Substitutions in a minibinder designed against 6-carboxytetrahydropterin synthase

The target was 6-carboxytetrahydropterin synthase from Gammaproteobacteria.

Target sequence: MWKERRFEAATRLSHAPEGDPRRSLHGHSYIVRLHLTAPLDELLGWTVDYGDVKSLFKPAYDQLDHFRLDEIAGMESGNTPSVLRWIRSQMAETLPQLDRIDLYESPGCGGFLQWGENGPALPADLR

Starting minibinder sequence: ARREVRRINREIIYVLRNPSPDSPERLRRALMRIYRIVKALGNLEALSLLLQLQVAVEKHIRAEGRSPREVRRWERRTRRIQRRILAVV

Backbone model:
């Protein structure tokens, strides 16, 4: 299953070469897609609903929507790979079934992170 | 609510330690009962922990008959998550 949300945010690539227009503040209409994997055999037969995904994502979403991404605490840079890693860092423990995030900054332009191959994983620090 | 979750947590451990062909169905019903309680409370931290509990329980079942070491590991994780749920409900 997957859940998609849109957000409006500004960003900049402050380390870009002088003269690169992305060095200046600019905005995108982002689309973020959260993918959750259920086991093929559905051993327990229980899955989270879309409302739960939305509620668990809201704290991270509220930090993105209508903000400057390059100013967010823990954001490495304002580029798509950095935003993807930041979203994963916010959600991996909270929503353990999450195994892929897509981020589009414009139609046809984006990236993804994928990490779940054998079903959901627990955070390593749950020992 | 806390007393009921504690009772369900004990049932989950009993089922995990006494596996049978109906164990997945019993565990599914037990997890669903906690889910209904957690949703009624509107407690997002408990909801997140319940999702973690589901993963730990599933991993425990899949390790049965294959790796006694993994069975013990996933039981410990299950009990740790159960204690965290009780702390917040």
């Amino acid at each position: 299953m997957w859940k998609e949300r849109r957000f409006e945010a500004a960003t900049r690539l402050s380390h870009a070469p002088e003269g690169d227009p992305r060095r200046s503040l600019h905005g995108h209409s982002y689309i973020v897609r959260l993918h959750l994997t259920a086991p093929l055999d559905e051993l327990l037969g229980w899955t989270v609903d879309y409302g739960d995904v939305k509620s668990l994502f809201k704290p991270a979403y509220d930090q993105l929507d209508h903000f400057r991404l390059d100013e967010i605490a823990g954001m490495e840079s304002g580029n798509t790979p950095s935003v993807l890693r930041w979203i994963r860092s916010q959600m991996a423990e909270t929503l353990p079934q999450l195994d892929r995030i897509d981020l589009y900054e414009s139609p046809g332009c984006g990236g993804f992170l994928q990490w779940g191959e054998n079903g959901p994983a627990l955070p390593a620090d749950l020992r | 609510a806390r007393r009921e979750v504690r009772r369900i947590n004990r049932e989950i451990i009993y089922v995990l330690r006494n596996p049978s062909p109906d164990s997945p169905e019993r565990l599914r019903r037990a997890l669903m009962r906690i889910y209904r309680i957690v949703k009624a409370l509107g407690n997002l931290e408990a909801l997140s922990l319940l999702l973690q509990l589901q993963v730990a329980v599933e991993k425990h079942i899949r390790a049965e008959g294959r790796s006694p070491r993994e069975v013990r590991r996933w039981e410990r994780r299950t009990r740790r998550i159960q204690r965290r749920i009780l702390a917040v409900v």

All structures and binding outcomes here are computed predictions, with no measured affinities behind them.

The first trial changed binder Met32 to Ile, Leu44 to Phe and Leu47 to Lys, and gave a poorer predicted binder than the starting design, which remained the reference. Phe44 extended from target Ser55 to Leu56, Pro59 and Thr94, but Ile32 lost the methionine's contact with target Trp46. Lys47 formed a salt bridge with target Asp52 while giving up target Leu56. The lost nonpolar contacts may have outweighed the gains.

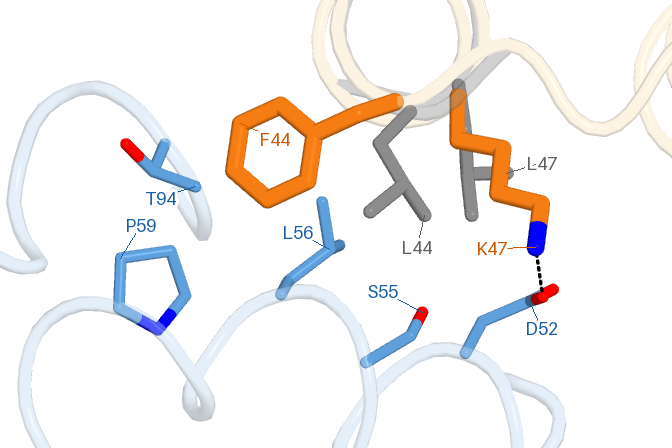
Binder Leu44 to Phe and Leu47 to Lys near target Asp52, Ser55, Leu56, Pro59 and Thr94, with old side chains gray, new ones orange and target residues blue. Throughout, dashed lines are the polar contacts of just the one model drawn; only those that persist from model to model count as bonds in the text.

In the second trial, binder Lys59 to Ile left predicted affinity about the same. The lysine, in helix 3, had only grazed target Asn118 and Pro120. Isoleucine rested against target Leu122, but binder Gln52 shifted from that residue to target Leu126, suggesting a rearrangement with little net benefit.

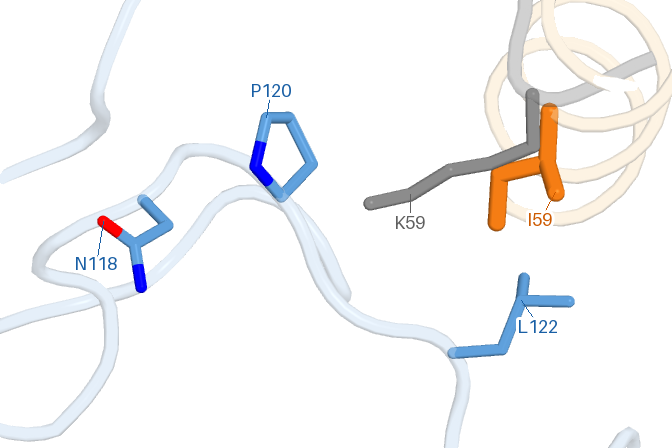
Binder Lys59 to Ile, with target Asn118, Pro120 and Leu122.

The third trial, binder Arg77 to Phe in helix 4, was level with the reference by the score. The ring lay against target Pro123 and Leu126, which the arginine had scarcely reached. This closer fit brought no evident advantage, and neither this substitution nor the previous one was kept.

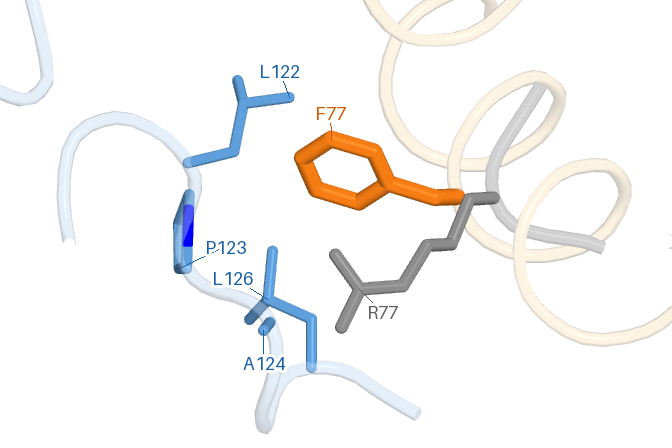
Binder Arg77 to Phe, with target Leu122, Pro123, Ala124 and Leu126.

The fourth trial combined binder Ser48 to Thr, Lys59 to Trp and Arg62 to Asn, and computed binding went down. Threonine preserved the serine's hydrogen bond to the backbone of target Thr94, while Trp59 found no stable partner. Asn62 lost both the arginine's salt bridge with target Asp41 and its contact with target Leu43. Removing a positive charge beside an acidic residue was a plausible cause, though it was not tested alone.

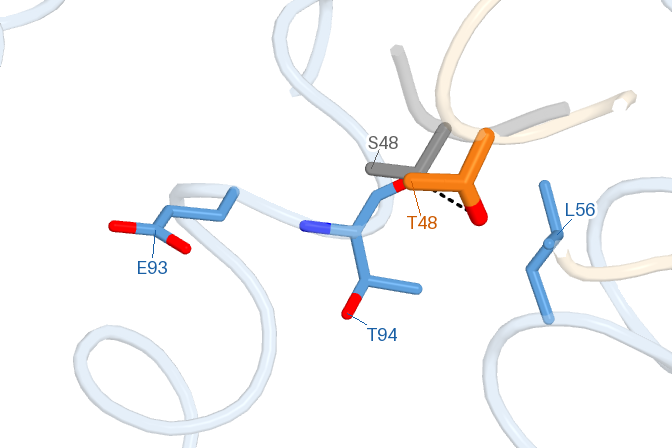
Binder Ser48 to Thr, with target Leu56, Glu93 and Thr94.

Binder Arg84 to Ile, the fifth trial, made no appreciable difference to predicted affinity and was not retained. The salt bridge to target Glu93 disappeared, and isoleucine made no lasting contact, although binder Gln52 picked up target Pro123. This charge pair on helix 4 therefore appeared dispensable.

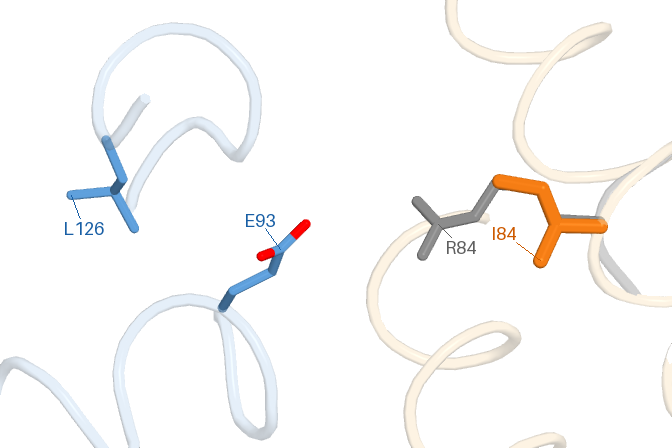
Binder Arg84 to Ile, with target Glu93 and Leu126.

The sixth trial changed binder Pro24 to Leu, Arg28 to Asp and Leu47 to Gly, producing a far poorer predicted binder. In the reference, Pro24 met target Leu43, Arg28 met target Leu44, and Leu47 lay against target Asp52 and Leu56. The variant could not be placed reliably on the target, so its contacts were unknown. Glycine may have removed packing and destabilised helix 3, and aspartate may have been ill suited to an acidic surface.

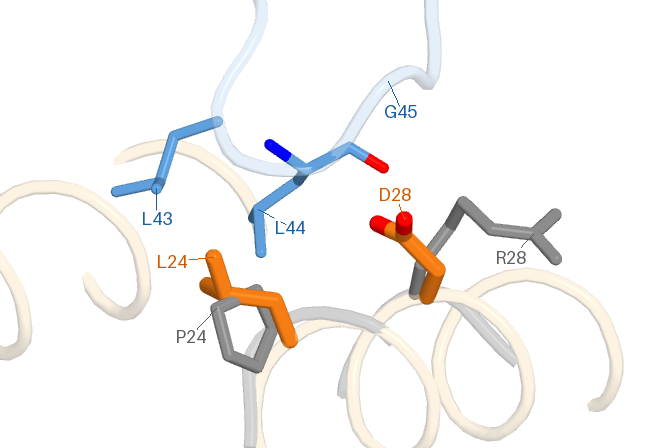
Binder Arg28 to Asp and Pro24 to Leu, superimposed on the reference pose, with target Leu43, Leu44 and Gly45.

In the seventh trial, binder Glu58 to Ala was predicted to improve binding. The glutamate, in helix 3, had touched target Pro39 but held its negative charge close to target Asp41. Alanine instead settled against target Leu44. Among several shifts elsewhere, binder Leu31 gained target Trp46 and binder Arg62 paired with target Glu117. Relief of charge repulsion was the likeliest explanation, and this variant became the reference.

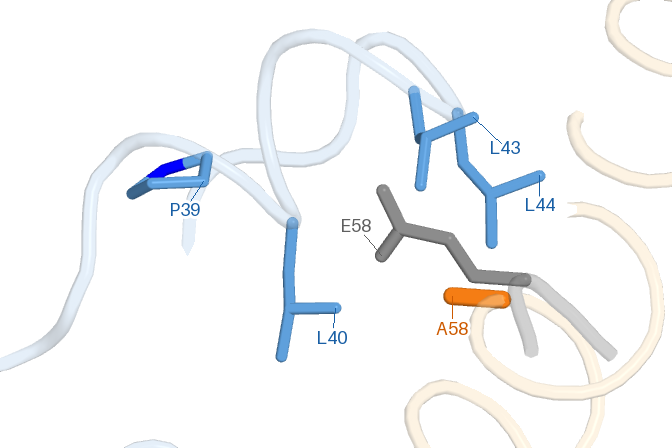
Binder Glu58 to Ala, with target Pro39, Leu40, Leu43 and Leu44.

The eighth trial introduced binder Ser48 to Leu, Leu50 to Phe and Leu51 to Asn, and was inferior to the new reference by the score. Leu48 still touched target Thr94 but had no hydroxyl to bond with its backbone. Phe50, like the leucine before it, contacted target Trp46. Asn51 formed hydrogen bonds with target Thr94 and Gln97, but both it and binder Gln52 lost target Pro96. The new polar bonds apparently did not repay these losses.

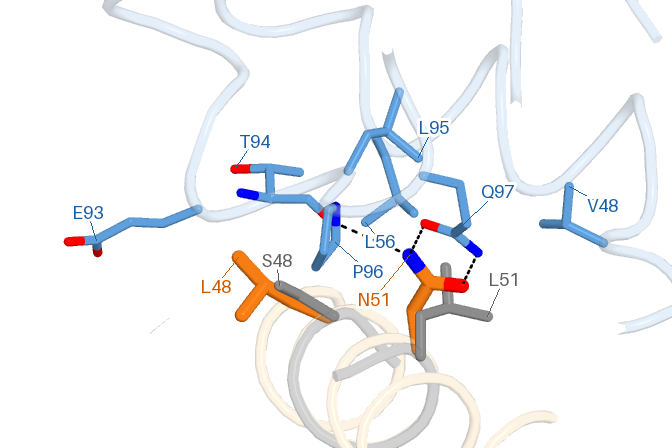
Binder Leu51 to Asn and Ser48 to Leu, with target Val48, Leu56 and Glu93 through Gln97.

With binder Leu44 to Phe, Ile61 to Leu and Arg84 to Asn in the ninth trial, predicted affinity was lower. Phe44 added target Pro59, position 61 stayed at the fringe of target Leu44, and Asn84 lost the salt bridge that had earlier seemed dispensable. Elsewhere, contacts shifted, with binder Gln54 and Val55 both releasing target Gln97. Phe44 had now appeared in two unfavourable combinations, so its bulk may have disturbed the fit, but neither trial isolated it.

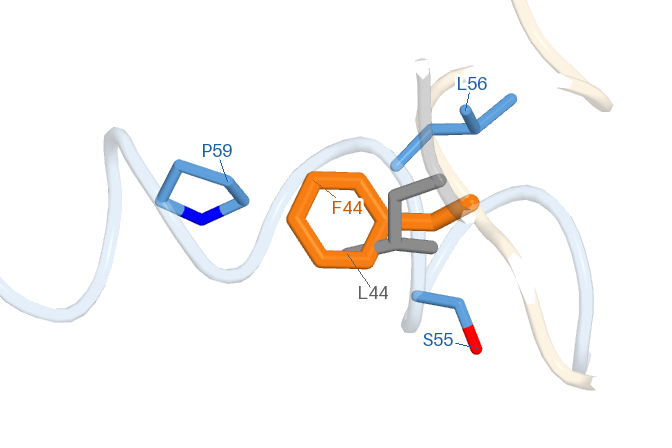
Binder Leu44 to Phe, with target Ser55, Leu56 and Pro59.

The tenth trial, binder Tyr35 to Glu, Leu44 to Ser and Gln54 to Thr, was predicted to impair binding. Where Tyr35 in helix 2 had formed a hydrogen bond with target Asp52, glutamate placed a like charge. Ser44 lost the contact with target Ser55, and Thr54 kept the hydrogen bond to target Gln97 but not the one to target Trp46. Repulsion and the shorter side chains could each have contributed.

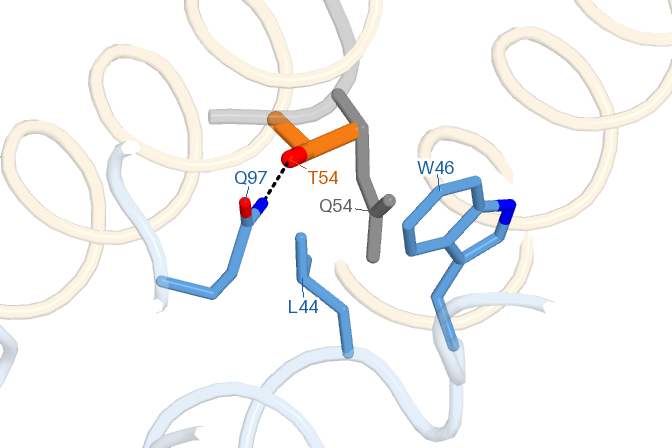
Binder Gln54 to Thr, with target Leu44, Trp46 and Gln97.

The eleventh trial changed binder Tyr35 to Arg, Asn43 to Ser and Leu51 to Tyr, and computed binding went up. Arg35 replaced the hydrogen bond to target Asp52 with salt bridges to target Asp49 and Asp52. Leu51 had rested on target Pro96, whereas Tyr51 lay among target Val48, Asp52, Leu95 and Gln97. It kept the backbone hydrogen bond to target Gln97 and added bonds to target Asp52 and the backbone of target Asp49. Loop position 43 made no persistent contact in either form. The gain probably came from charge complementarity, from a ring able both to pack and to hydrogen bond, or from both. All three substitutions entered the reference.

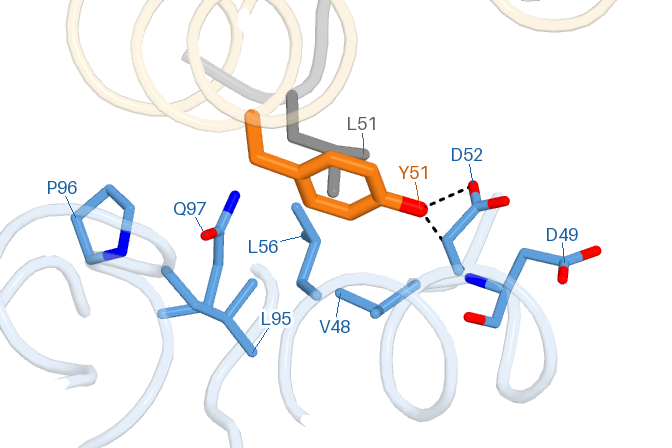
Binder Leu51 to Tyr, with target Val48, Asp49, Asp52, Leu56, Leu95, Pro96 and Gln97.

Binder Glu25 to Ile, the twelfth trial, gave a comparable predicted binder and was set aside. Neither side chain at this helix 2 position engaged the target consistently, suggesting that removing a negative charge offered little away from the contact surface.

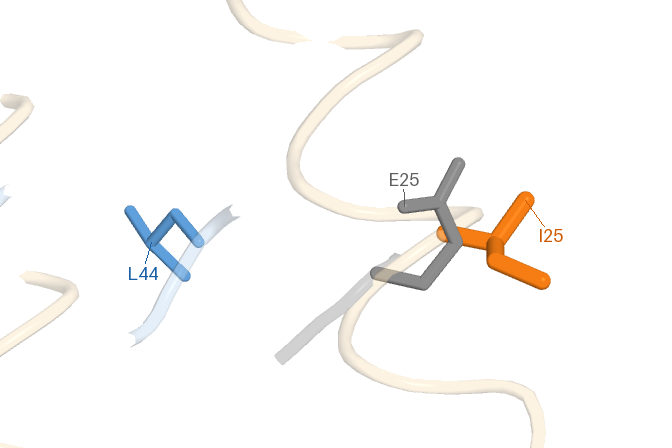
Binder Glu25 to Ile, with target Leu44.

The thirteenth trial combined binder Leu50 to Val, Lys59 to Arg and Ile61 to Val, and was superior by the score. Lys59 had merely brushed target Pro120 and Leu122, whereas arginine lay along target Leu40 and formed a salt bridge with target Glu117. The valines made only marginal contacts, but binder Leu27 and Val57 gained target Leu44, and binder Tyr51 gained target Trp46. Arg59 offered the most direct explanation, although the smaller valines may have allowed a closer approach. This variant became the reference.

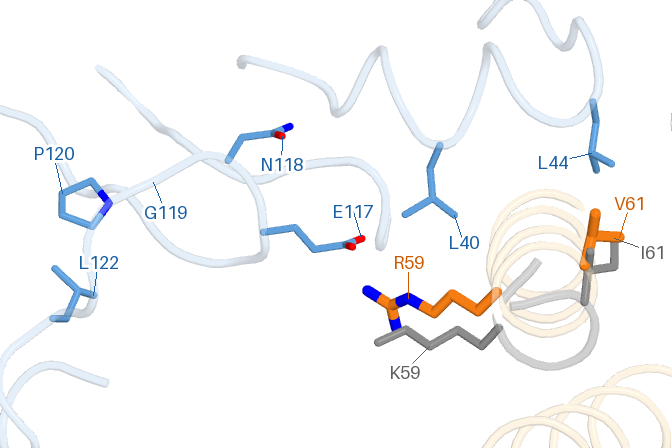
Binder Lys59 to Arg and Ile61 to Val, with target Leu40, Leu44, Glu117, Pro120 and Leu122.

In the fourteenth trial, binder Met32 to Trp, Gln54 to Arg and Val57 to Met lowered predicted affinity. Trp32 lost target Trp46, as Ile32 had, and Met57 barely reached target Leu44, against which valine had fitted. Arg54 gained a salt bridge with target Asp41 and a bond to the backbone of target Trp46, but surrendered the hydrogen bond to target Gln97. An extra charge pair seemingly could not offset the poorer packing.

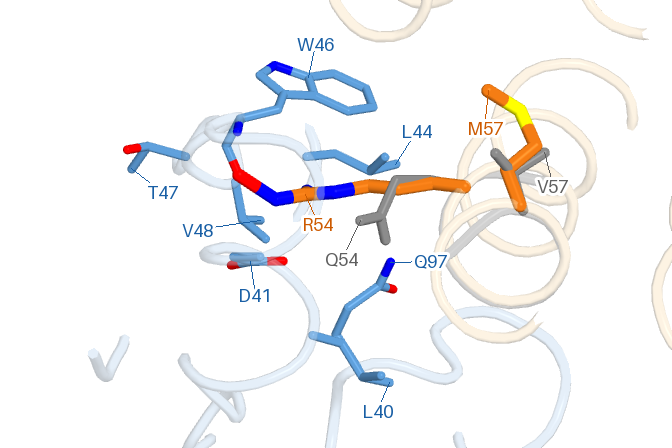
Binder Gln54 to Arg and Val57 to Met, with target Leu40, Asp41, Leu44, Trp46 and Gln97.

The fifteenth trial, binder Ser48 to Lys, yielded a poorer predicted binder. Lysine remained against target Thr94 but lost the hydrogen bond to its backbone, and the salt bridge between binder Arg59 and target Glu117 also vanished. This single substitution supported the inference that a small hydrogen bond donor suited the site.

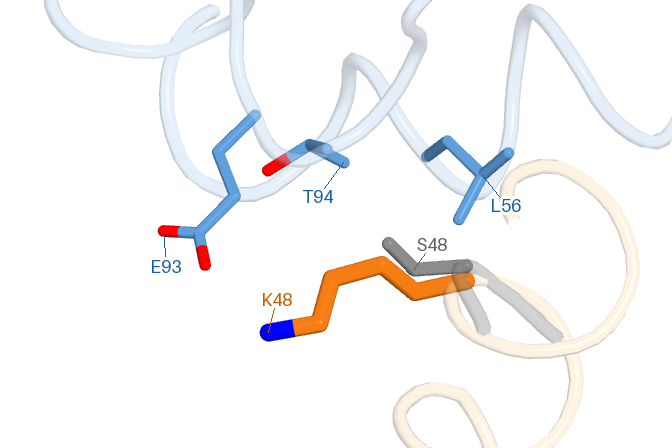
Binder Ser48 to Lys, with target Leu56, Glu93 and Thr94.

In the sixteenth trial, binder Lys39 to Arg left computed binding essentially unchanged and was not adopted. Arginine kept the salt bridge to target Asp52 and added one to target Asp49, but binder Arg35 lost its own bridge to that residue. The two arginines appeared to compete for one partner.

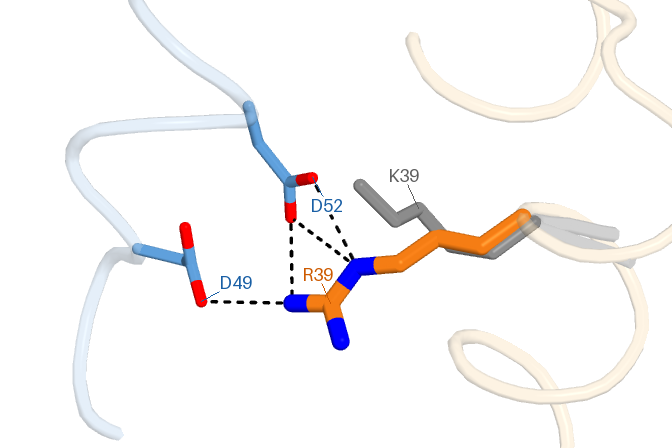
Binder Lys39 to Arg, with target Asp49 and Asp52.

The best design overall came from the thirteenth trial and was a far better predicted binder than the start. It carried Tyr35 to Arg, Asn43 to Ser, Leu50 to Val, Leu51 to Tyr, Glu58 to Ala, Lys59 to Arg and Ile61 to Val, and its interface was modelled with confidence.

Final sequence: ARREVRRINREIIYVLRNPSPDSPERLRRALMRIRRIVKALGSLEALSLVYQLQVAVARHVRAEGRSPREVRRWERRTRRIQRRILAVV

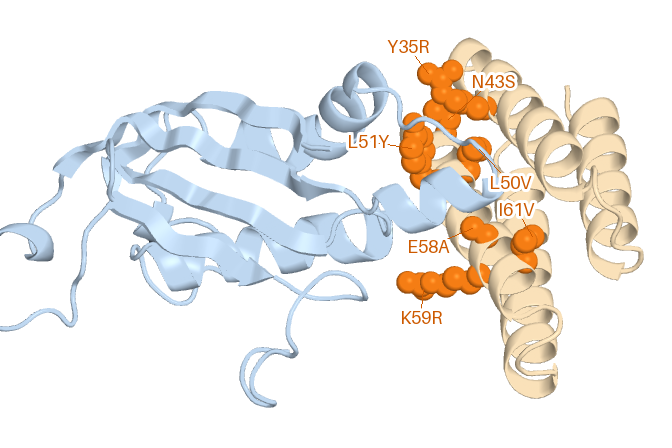
The whole final complex, with the target pale blue, the binder pale orange and side chains that differ from the start as orange spheres.

The predictions favoured an interface carried by binder helices 2 and 3, with positive side chains facing the target's acidic groups: Arg35 and Lys39 at the patch formed by target Asp49 and Asp52, and Arg59 and Arg62 at target Glu117. They also favoured close nonpolar packing, with binder Leu31 and Met32 on target Trp46, binder Leu47 on target Leu56, and binder Leu27, Val57 and a small, uncharged Ala58 around target Leu44. The preferred hydrogen bonding residues were a small Ser48 at the backbone of target Thr94, an aromatic Tyr51 reaching target Asp49 and Asp52, and Gln54 at target Gln97. Single substitutions supported the preferences at binder positions 48 and 58, while the rest were inferred from combinations and modelled contacts.

The predictions argued against acidic side chains near target Asp41 or Asp52, against losing the hydroxyl at binder position 48 and, less certainly, against added bulk at binder positions 32, 44 and 57 or replacing binder Leu47. Additional contacts offered little when they lay on helix 4 or simply took a partner from a neighbouring residue.